Side-chain replacements in a minibinder modelled against UPF0235 protein CTY25_13110

The target was the UPF0235 protein CTY25_13110 from Hyphomicrobiales, possibly a single domain of it.

Target sequence: MTPEPLGFLRIEGAELLLSVRLTPRGGRDGIEGVKRLSDGRNVLAARVRALPESGAANAALASLLSKELDVPAGAVAIVGGATSRLKTIRIRAAYQDVRQRMVHRGWVPQG

Starting binder, 69 residues: SPEREAKIAETKGDIDFSLELMQEIQREKAAAVKEGSPEARVQYAEASREYKALQGALPRSRKRLAALQ

Here is the predicted structure of the unmutated complex.
């Protein structure tokens, strides 16, 4: 398997870590694709309708990722960035499966 | 208790997240005013609605935090 050039999806032991930029603003829940931050980091941009109130925005993000990546809800957890738009997500799933789903969604190129 | 501390951290996170978003939205609104195009006016209106929603949520979160402490 060729190393992933993206940086925002990486293998950490038996799990995956995913870097997400979350925008809890009106409209609909959805993944907007990969964005490059001003400091050069790549992140998966996500939008949720839920406001950051009683943990609802973070919960909506976890649910969205579970559905979009076709992984069980229990396999997705926010493990970093609770106080910021930049979230670190732990995913208990195979790297190849998650990357392939991202390709199918059009978020990343066929690699 | 661990449960109460977790709720405090979550509520502080919600507050900080809301404040960061409000700052970003203010910058977006300022940029839209400077641009002045029809598209920028739509963006300004949407940003204003989002800002107002955060203004409503923020006091509720601050009240929740005070009650937990």
């Amino acid at each position: 398997m060729t190393p992933e050039p993206l940086g925002f999806l990486r293998i950490e032991g038996a799990e995956l870590l995913l870097s997400v930029r979350l925008t809890p603003r009106g409209g609909r829940d959805g993944i907007e694709g990969v964005k490059r931050l001003s400091d050069g980091r790549n992140v998966l941009a996500a939008r949720v309708r839920a406001l950051p109130e009683s943990g609802a925005a973070n919960a909506a993000l976890a649910s969205l990722l579970s559905k979009e990546l076709d992984v069980p809800a229990g396999a997705v957890a926010i493990v970093g960035g609770a106080t910021s738009r930049l979230k670190t997500i732990r995913i208990r799933a195979a790297y190849q499966d998650v990357r392939q789903r991202m390709v199918h969604r059009g978020w990343v190129p066929q690699g | 208790s661990p449960e109460r501390e977790a709720k405090i951290a979550e509520t502080k996170g919600d507050i900080d997240f809301s404040l960061e978003l409000m700052q970003e939205i203010q910058r977006e609104k300022a940029a839209a005013v400077k641009e002045g195009s029809p598209e920028a006016r739509v963006q300004y209106a949407e940003a204003s609605r989002e800002y107002k929603a955060l203004q409503g949520a923020l006091p509720r979160s601050r009240k929740r935090l005070a009650a937990l402490q």

The site lay mostly on target loops, comprising P24 to G26, L51 to G55 and A82 to R85, along with strand residues L22 and K87 and helical A57. The binder faced it with two helices. All structures and outcomes were computed, with effects on binding inferred from predicted complexes rather than measured. Each round altered the best binder so far, termed the template, and every replacement refers to the binder.

The first round combined F17T+E20A+E50Q. In the first helix, F17 lay against target L22, P24, P52 and R85, and E20 against R85; in the second, E50 paired with target R25 and hydrogen-bonded to the G26 backbone. With these replacements in place, predicted binding fell. No reliable pose emerged, and the loss of an aromatic ring could not be separated from that of the negative charges.

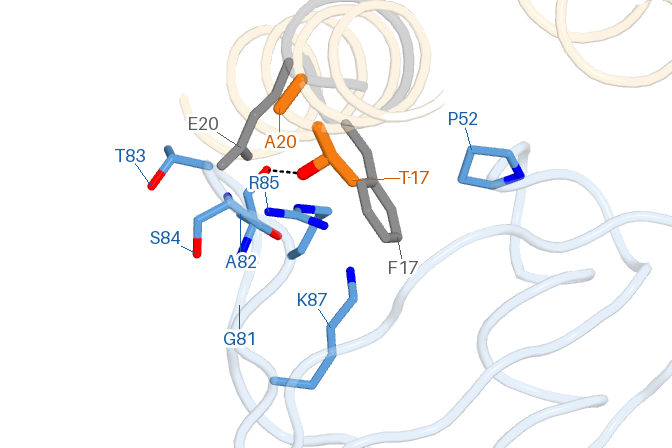
F17T and E20A near target P52, R85 and K87, with old side chains in gray, new ones in orange and target residues in blue. Here and below, any dashes link polar atoms that lie close in one sampled model; the text follows the consensus of the predictions, so the two can differ.

Next came A57M, at a second-helix alanine that only grazed target L51 and E53. The predicted affinity conferred by A57M trailed that of the template. The complex was not confidently modelled, but methionine may have been too long for the space.

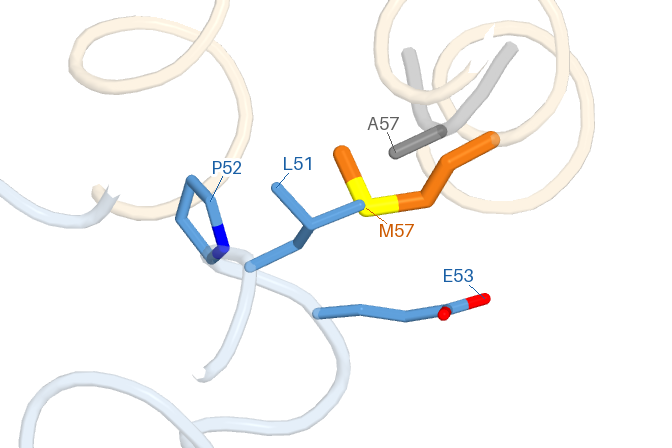
A57M beside target L51, P52 and E53.

F17D exchanged the ring resting on target L22, P24, P52 and R85 for a carboxylate. The binder bearing it was predicted to underperform the template by a wide margin and had no dependable pose. Despite the nearby arginine, this patch probably needed a broad nonpolar surface more than a complementary charge.

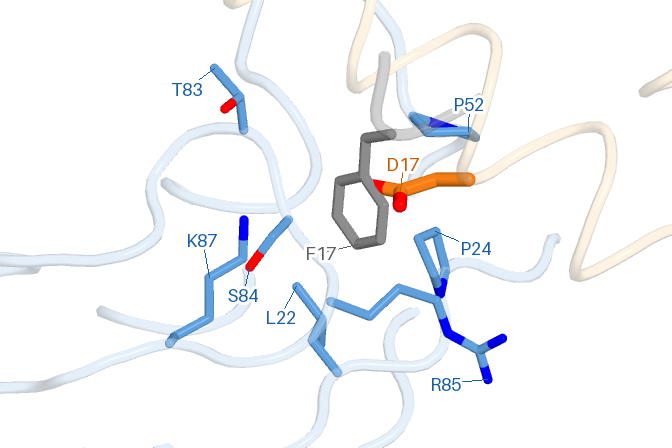
F17D among target L22, P24, P52 and R85.

R60Y replaced the second-helix arginine that formed a salt bridge with target E53. With tyrosine in place, predicted binding fell sharply. The binder's placement became uncertain, plausibly because a neutral ring could not supply the ion pair.

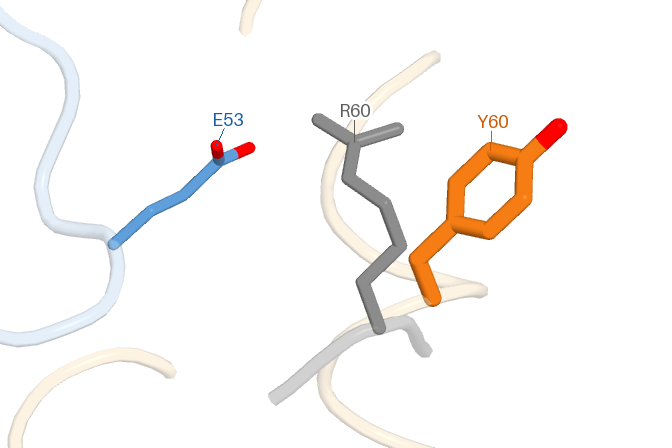
R60Y opposite target E53.

The following round introduced F17W+R41K+A53K. F17 occupied the patch around target P24 and P52, while in the second helix R41 made no stable target contact and A53 touched target L51. The predicted affinity of this combination exceeded that of the template, and it became the new template. W17 kept the phenylalanine's contacts and added target A57 and K87, K53 lay on L51, and binder L21 reached target P52. The larger indole offered a plausible explanation, although no replacement was tested alone.

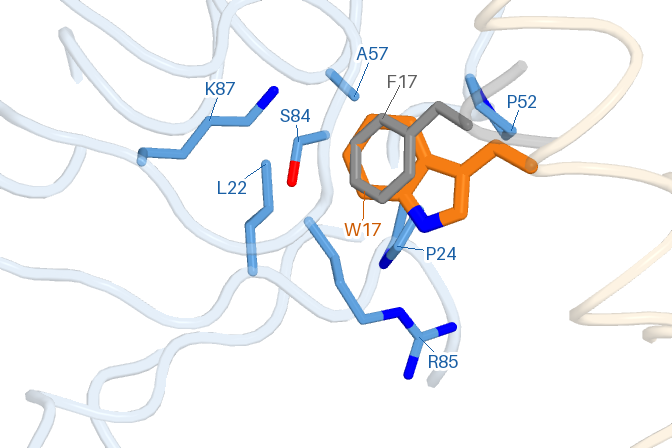
F17W with target L22, P24, P52, A57, R85 and K87.

E24A removed a first-helix glutamate paired with target R85. The binder bearing E24A fell far short of the template in predicted binding. No trustworthy pose was obtained, suggesting that this salt bridge helped hold the helix in position.

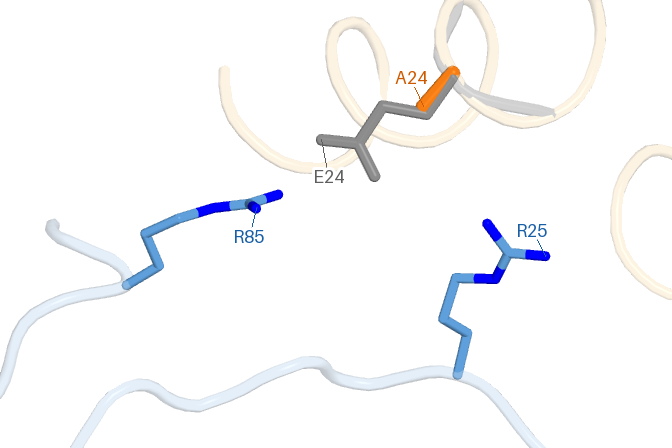
E24A near target R25 and R85, with the variant overlaid on the template's pose.

A57D changed the binder alanine lying just within reach of target L51 and E53. With aspartate there, predicted binding dropped steeply, and the pose was unresolved. Repulsion from E53 may have contributed, but the earlier methionine result suggested that size also mattered.

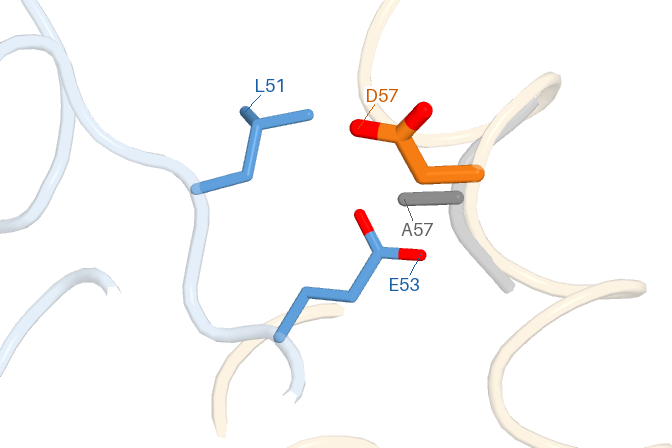
A57D beside target L51 and E53, with the variant overlaid on the template's pose.

D14P+E20Y+R60M followed. In the first helix, D14 lay against target P52 and E53 and hydrogen-bonded to the S54 backbone; binder E20 and R60 formed salt bridges with target R85 and E53, respectively. The predicted affinity of this set lagged far behind the template's, with no credible pose. All these polar groups were lost together, and proline can distort a helix, so no single cause could be assigned.

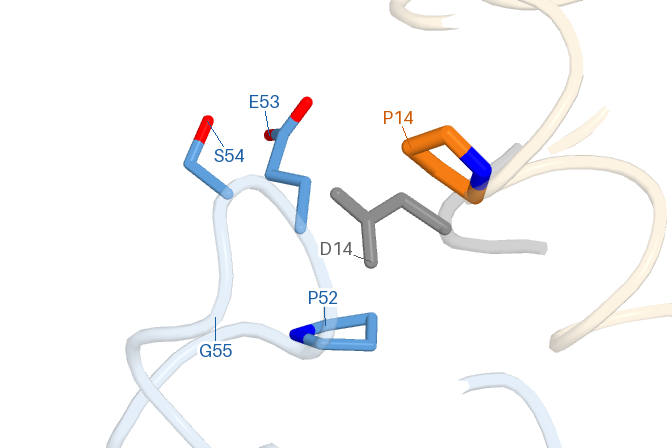
D14P at the target loop from P52 to G55.

D14Q placed a longer, neutral amide at the position that bonded to the target S54 backbone. The binder bearing it was predicted to perform much worse than the template and could not be placed reliably. Backbone NH groups in a loop often suit a short carboxylate, whose charge and reach glutamine would not reproduce.

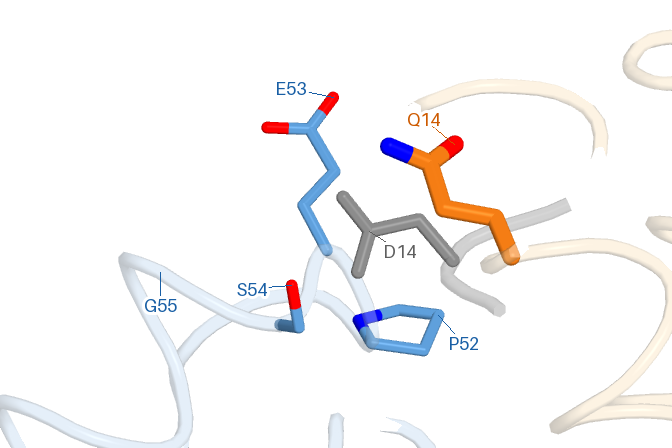
D14Q facing target P52, E53, S54 and G55.

K53F altered the binder lysine resting on target L51. With phenylalanine in place, predicted binding declined greatly. No clear pose was available to explain this, though a rigid ring may have fitted less readily than alanine or a flexible lysine.

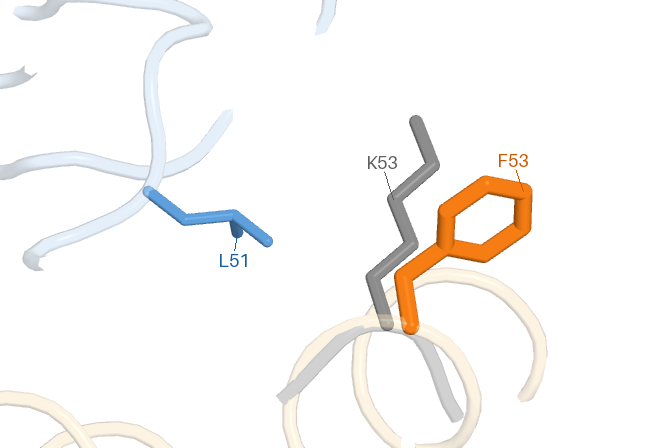
K53F next to target L51, with the variant overlaid on the template's pose.

D14S shortened and neutralized the aspartate contacting target P52, E53 and S54. The predicted affinity conferred by D14S was far below the template's, and the binding mode was uncertain. Like glutamine, serine can form hydrogen bonds, so polarity alone appeared insufficient here.

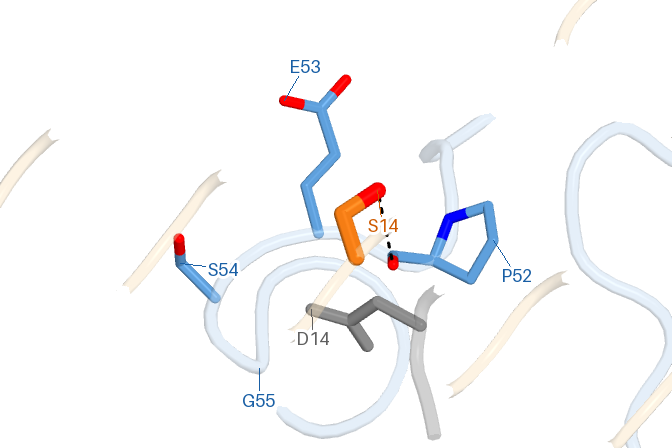
D14S with the target loop from P52 to G55.

R64T replaced a second-helix arginine that, in the current template, only brushed target S54. The binder bearing R64T was predicted to perform about like the template, which was retained. T64 made no lasting target contact, while binder D14 gained a hydrogen bond to the target G55 backbone. The arginine was probably peripheral.

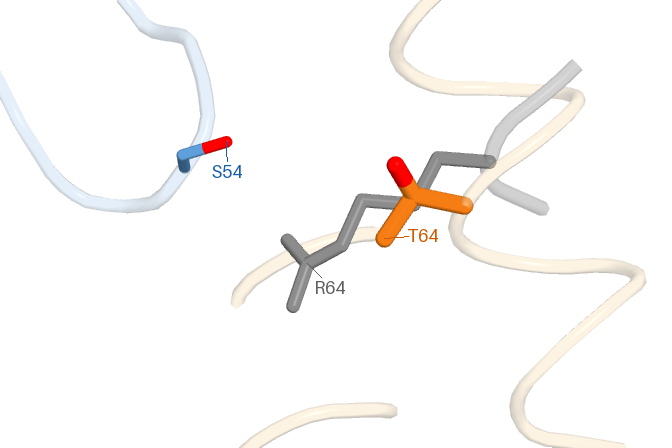
R64T near target S54.

R60E reversed the charge of the residue paired with target E53. With glutamate in place, predicted binding fell heavily, and no convincing pose remained. Like charges would repel, and the tyrosine result suggested that losing the positive partner was itself costly.

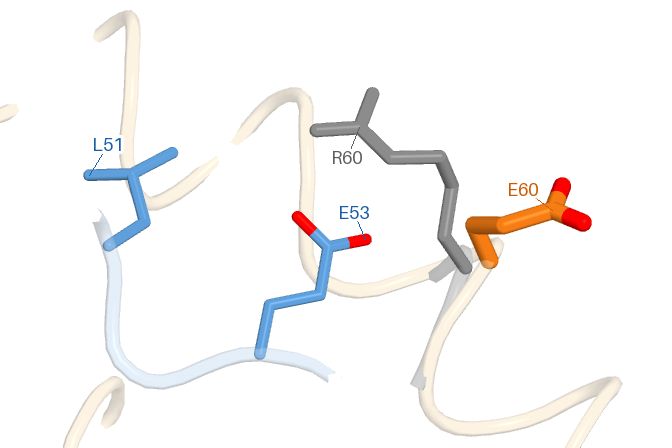
R60E near target L51 and E53, with the variant overlaid on the template's pose.

A9I+D14L+W17L changed three first-helix positions. A9 skimmed target T83, D14 engaged the loop around target S54, and W17 covered the patch around target P24 and P52. The predicted affinity of this variant trailed the template's by a large margin, without a reliable pose. Leucine could supply neither the carboxylate nor the indole's breadth, but the individual costs were unknown.

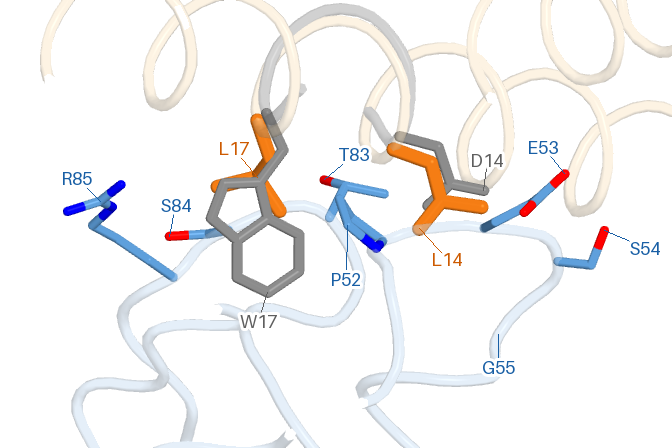
W17L and D14L near target P52 to G55 and T83 to R85, with the variant overlaid on the template's pose.

P59A replaced a proline within the second helix that had no persistent target contact. The binder bearing P59A outperformed the template in the prediction and was carried forward. A59 also stayed off the target, but binder A57 settled against target L51, while binder L21 lost contact with target P52. Alanine restores the backbone NH that proline lacks, so a more regular helix may have been responsible.

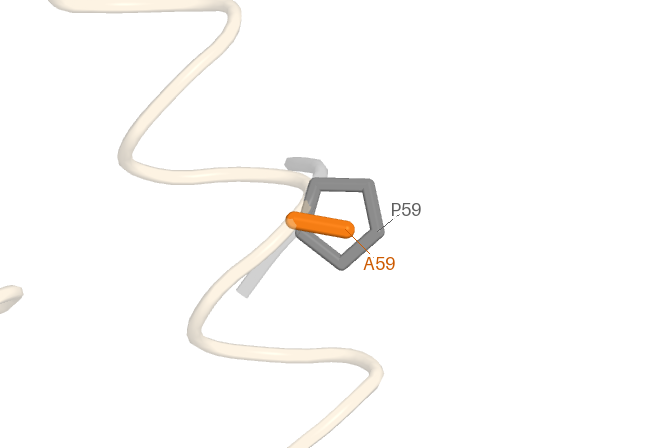
P59A, with no target residue close enough to be drawn.

S18T added a methyl group to a first-helix serine lightly touching target P52. With threonine in place, predicted binding rose, and this variant became the template. T18 still met P52 only lightly, but binder W17 gained contact with target T83 and S84, and binder L21 returned to P52. The benefit was probably indirect, through the seating of neighbouring side chains.

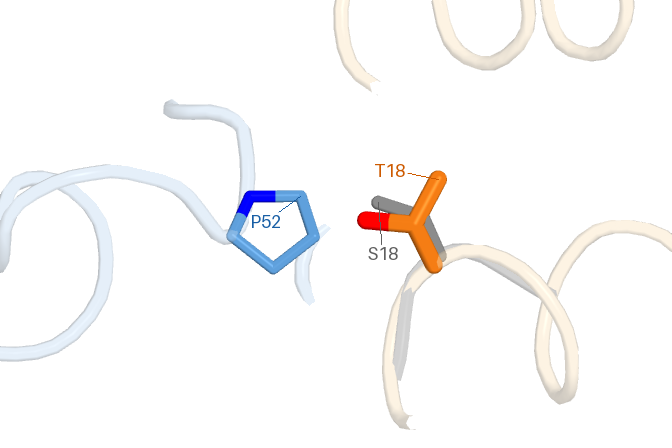
S18T beside target P52.

W17Q+T18V+L21W was then applied to the first helix. W17 spanned target L22, P24, P52, A57, T83 to R85 and K87; T18 grazed P52; and L21 lay on P24, R25 and P52. The predicted affinity conferred by this set was far lower than the template's. Q17 retained only P52 and T83, V18 leaned on P52, and W21 took over target L22, P24, P52, A57 and R85. Binder I25 shifted from target R25 to P24, and binder E50 lost its salt bridge with R25. Relocating the indole by a helical turn may thus have disturbed the contacts around R25, although the replacements were not separated.

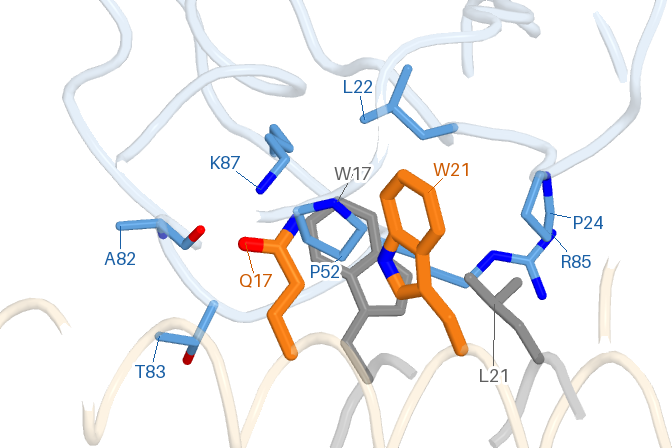
W17Q and L21W among target L22, P24, P52, T83 and R85.

W17M+K29M+K53A altered the tryptophan covering the patch around target P24 and P52, a first-helix lysine without stable target contact, and the lysine on target L51. The binder bearing these replacements was predicted to underperform the template. M17 reached only target P52, S84 and R85, M29 stayed clear of the target, and A53 scarcely met L51. Binder E50 lost its bond to the target G26 backbone. Gains elsewhere, from binder E10 and D14 to target G55 and from binder L21 to target R85, apparently did not offset the reduced coverage.

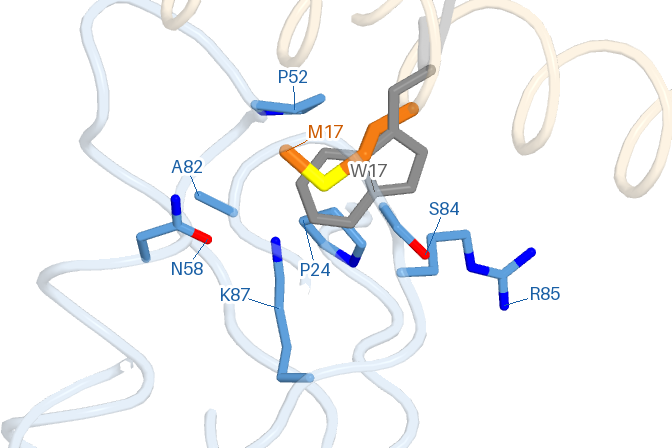
W17M near target P24, P52, S84 and R85.

The best design overall carried F17W+S18T+R41K+A53K+P59A. Its interface was confidently modelled, and its predicted binding was far better than that of the starting binder.

Final sequence: SPEREAKIAETKGDIDWTLELMQEIQREKAAAVKEGSPEAKVQYAEASREYKKLQGALARSRKRLAALQ

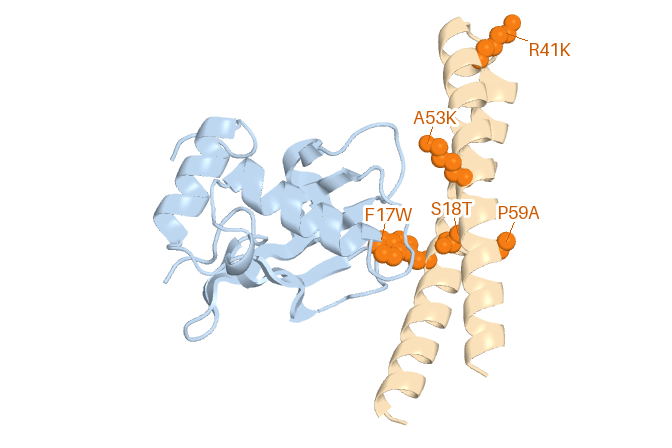
The final complex, with the target in pale blue, the binder in pale orange and side chains differing from the start as orange spheres.

Taken together, the predictions favored a large aromatic residue at binder position 17, spread across target L22, P24, P52 and the R85 region, with tryptophan in the best designs. Around it they favored aspartate at 14 for the target S54 backbone, glutamate at 24 for target R85 and arginine at 60 for target E53. Binder E20 also paired with R85, E28 and E50 paired with target R25, and L21, I25 and L54 supplied nonpolar packing, although none of these was tested alone. Threonine at 18 and alanine at 59 appeared to help indirectly, whereas position 64 tolerated threonine.

Against target L51, the predictions favored keeping binder position 57 small and avoiding phenylalanine at 53, where the best design had lysine. They disfavored smaller or polar residues at 17, substitutes for D14, loss of the charge at 24 or 60, and the proline within the second helix.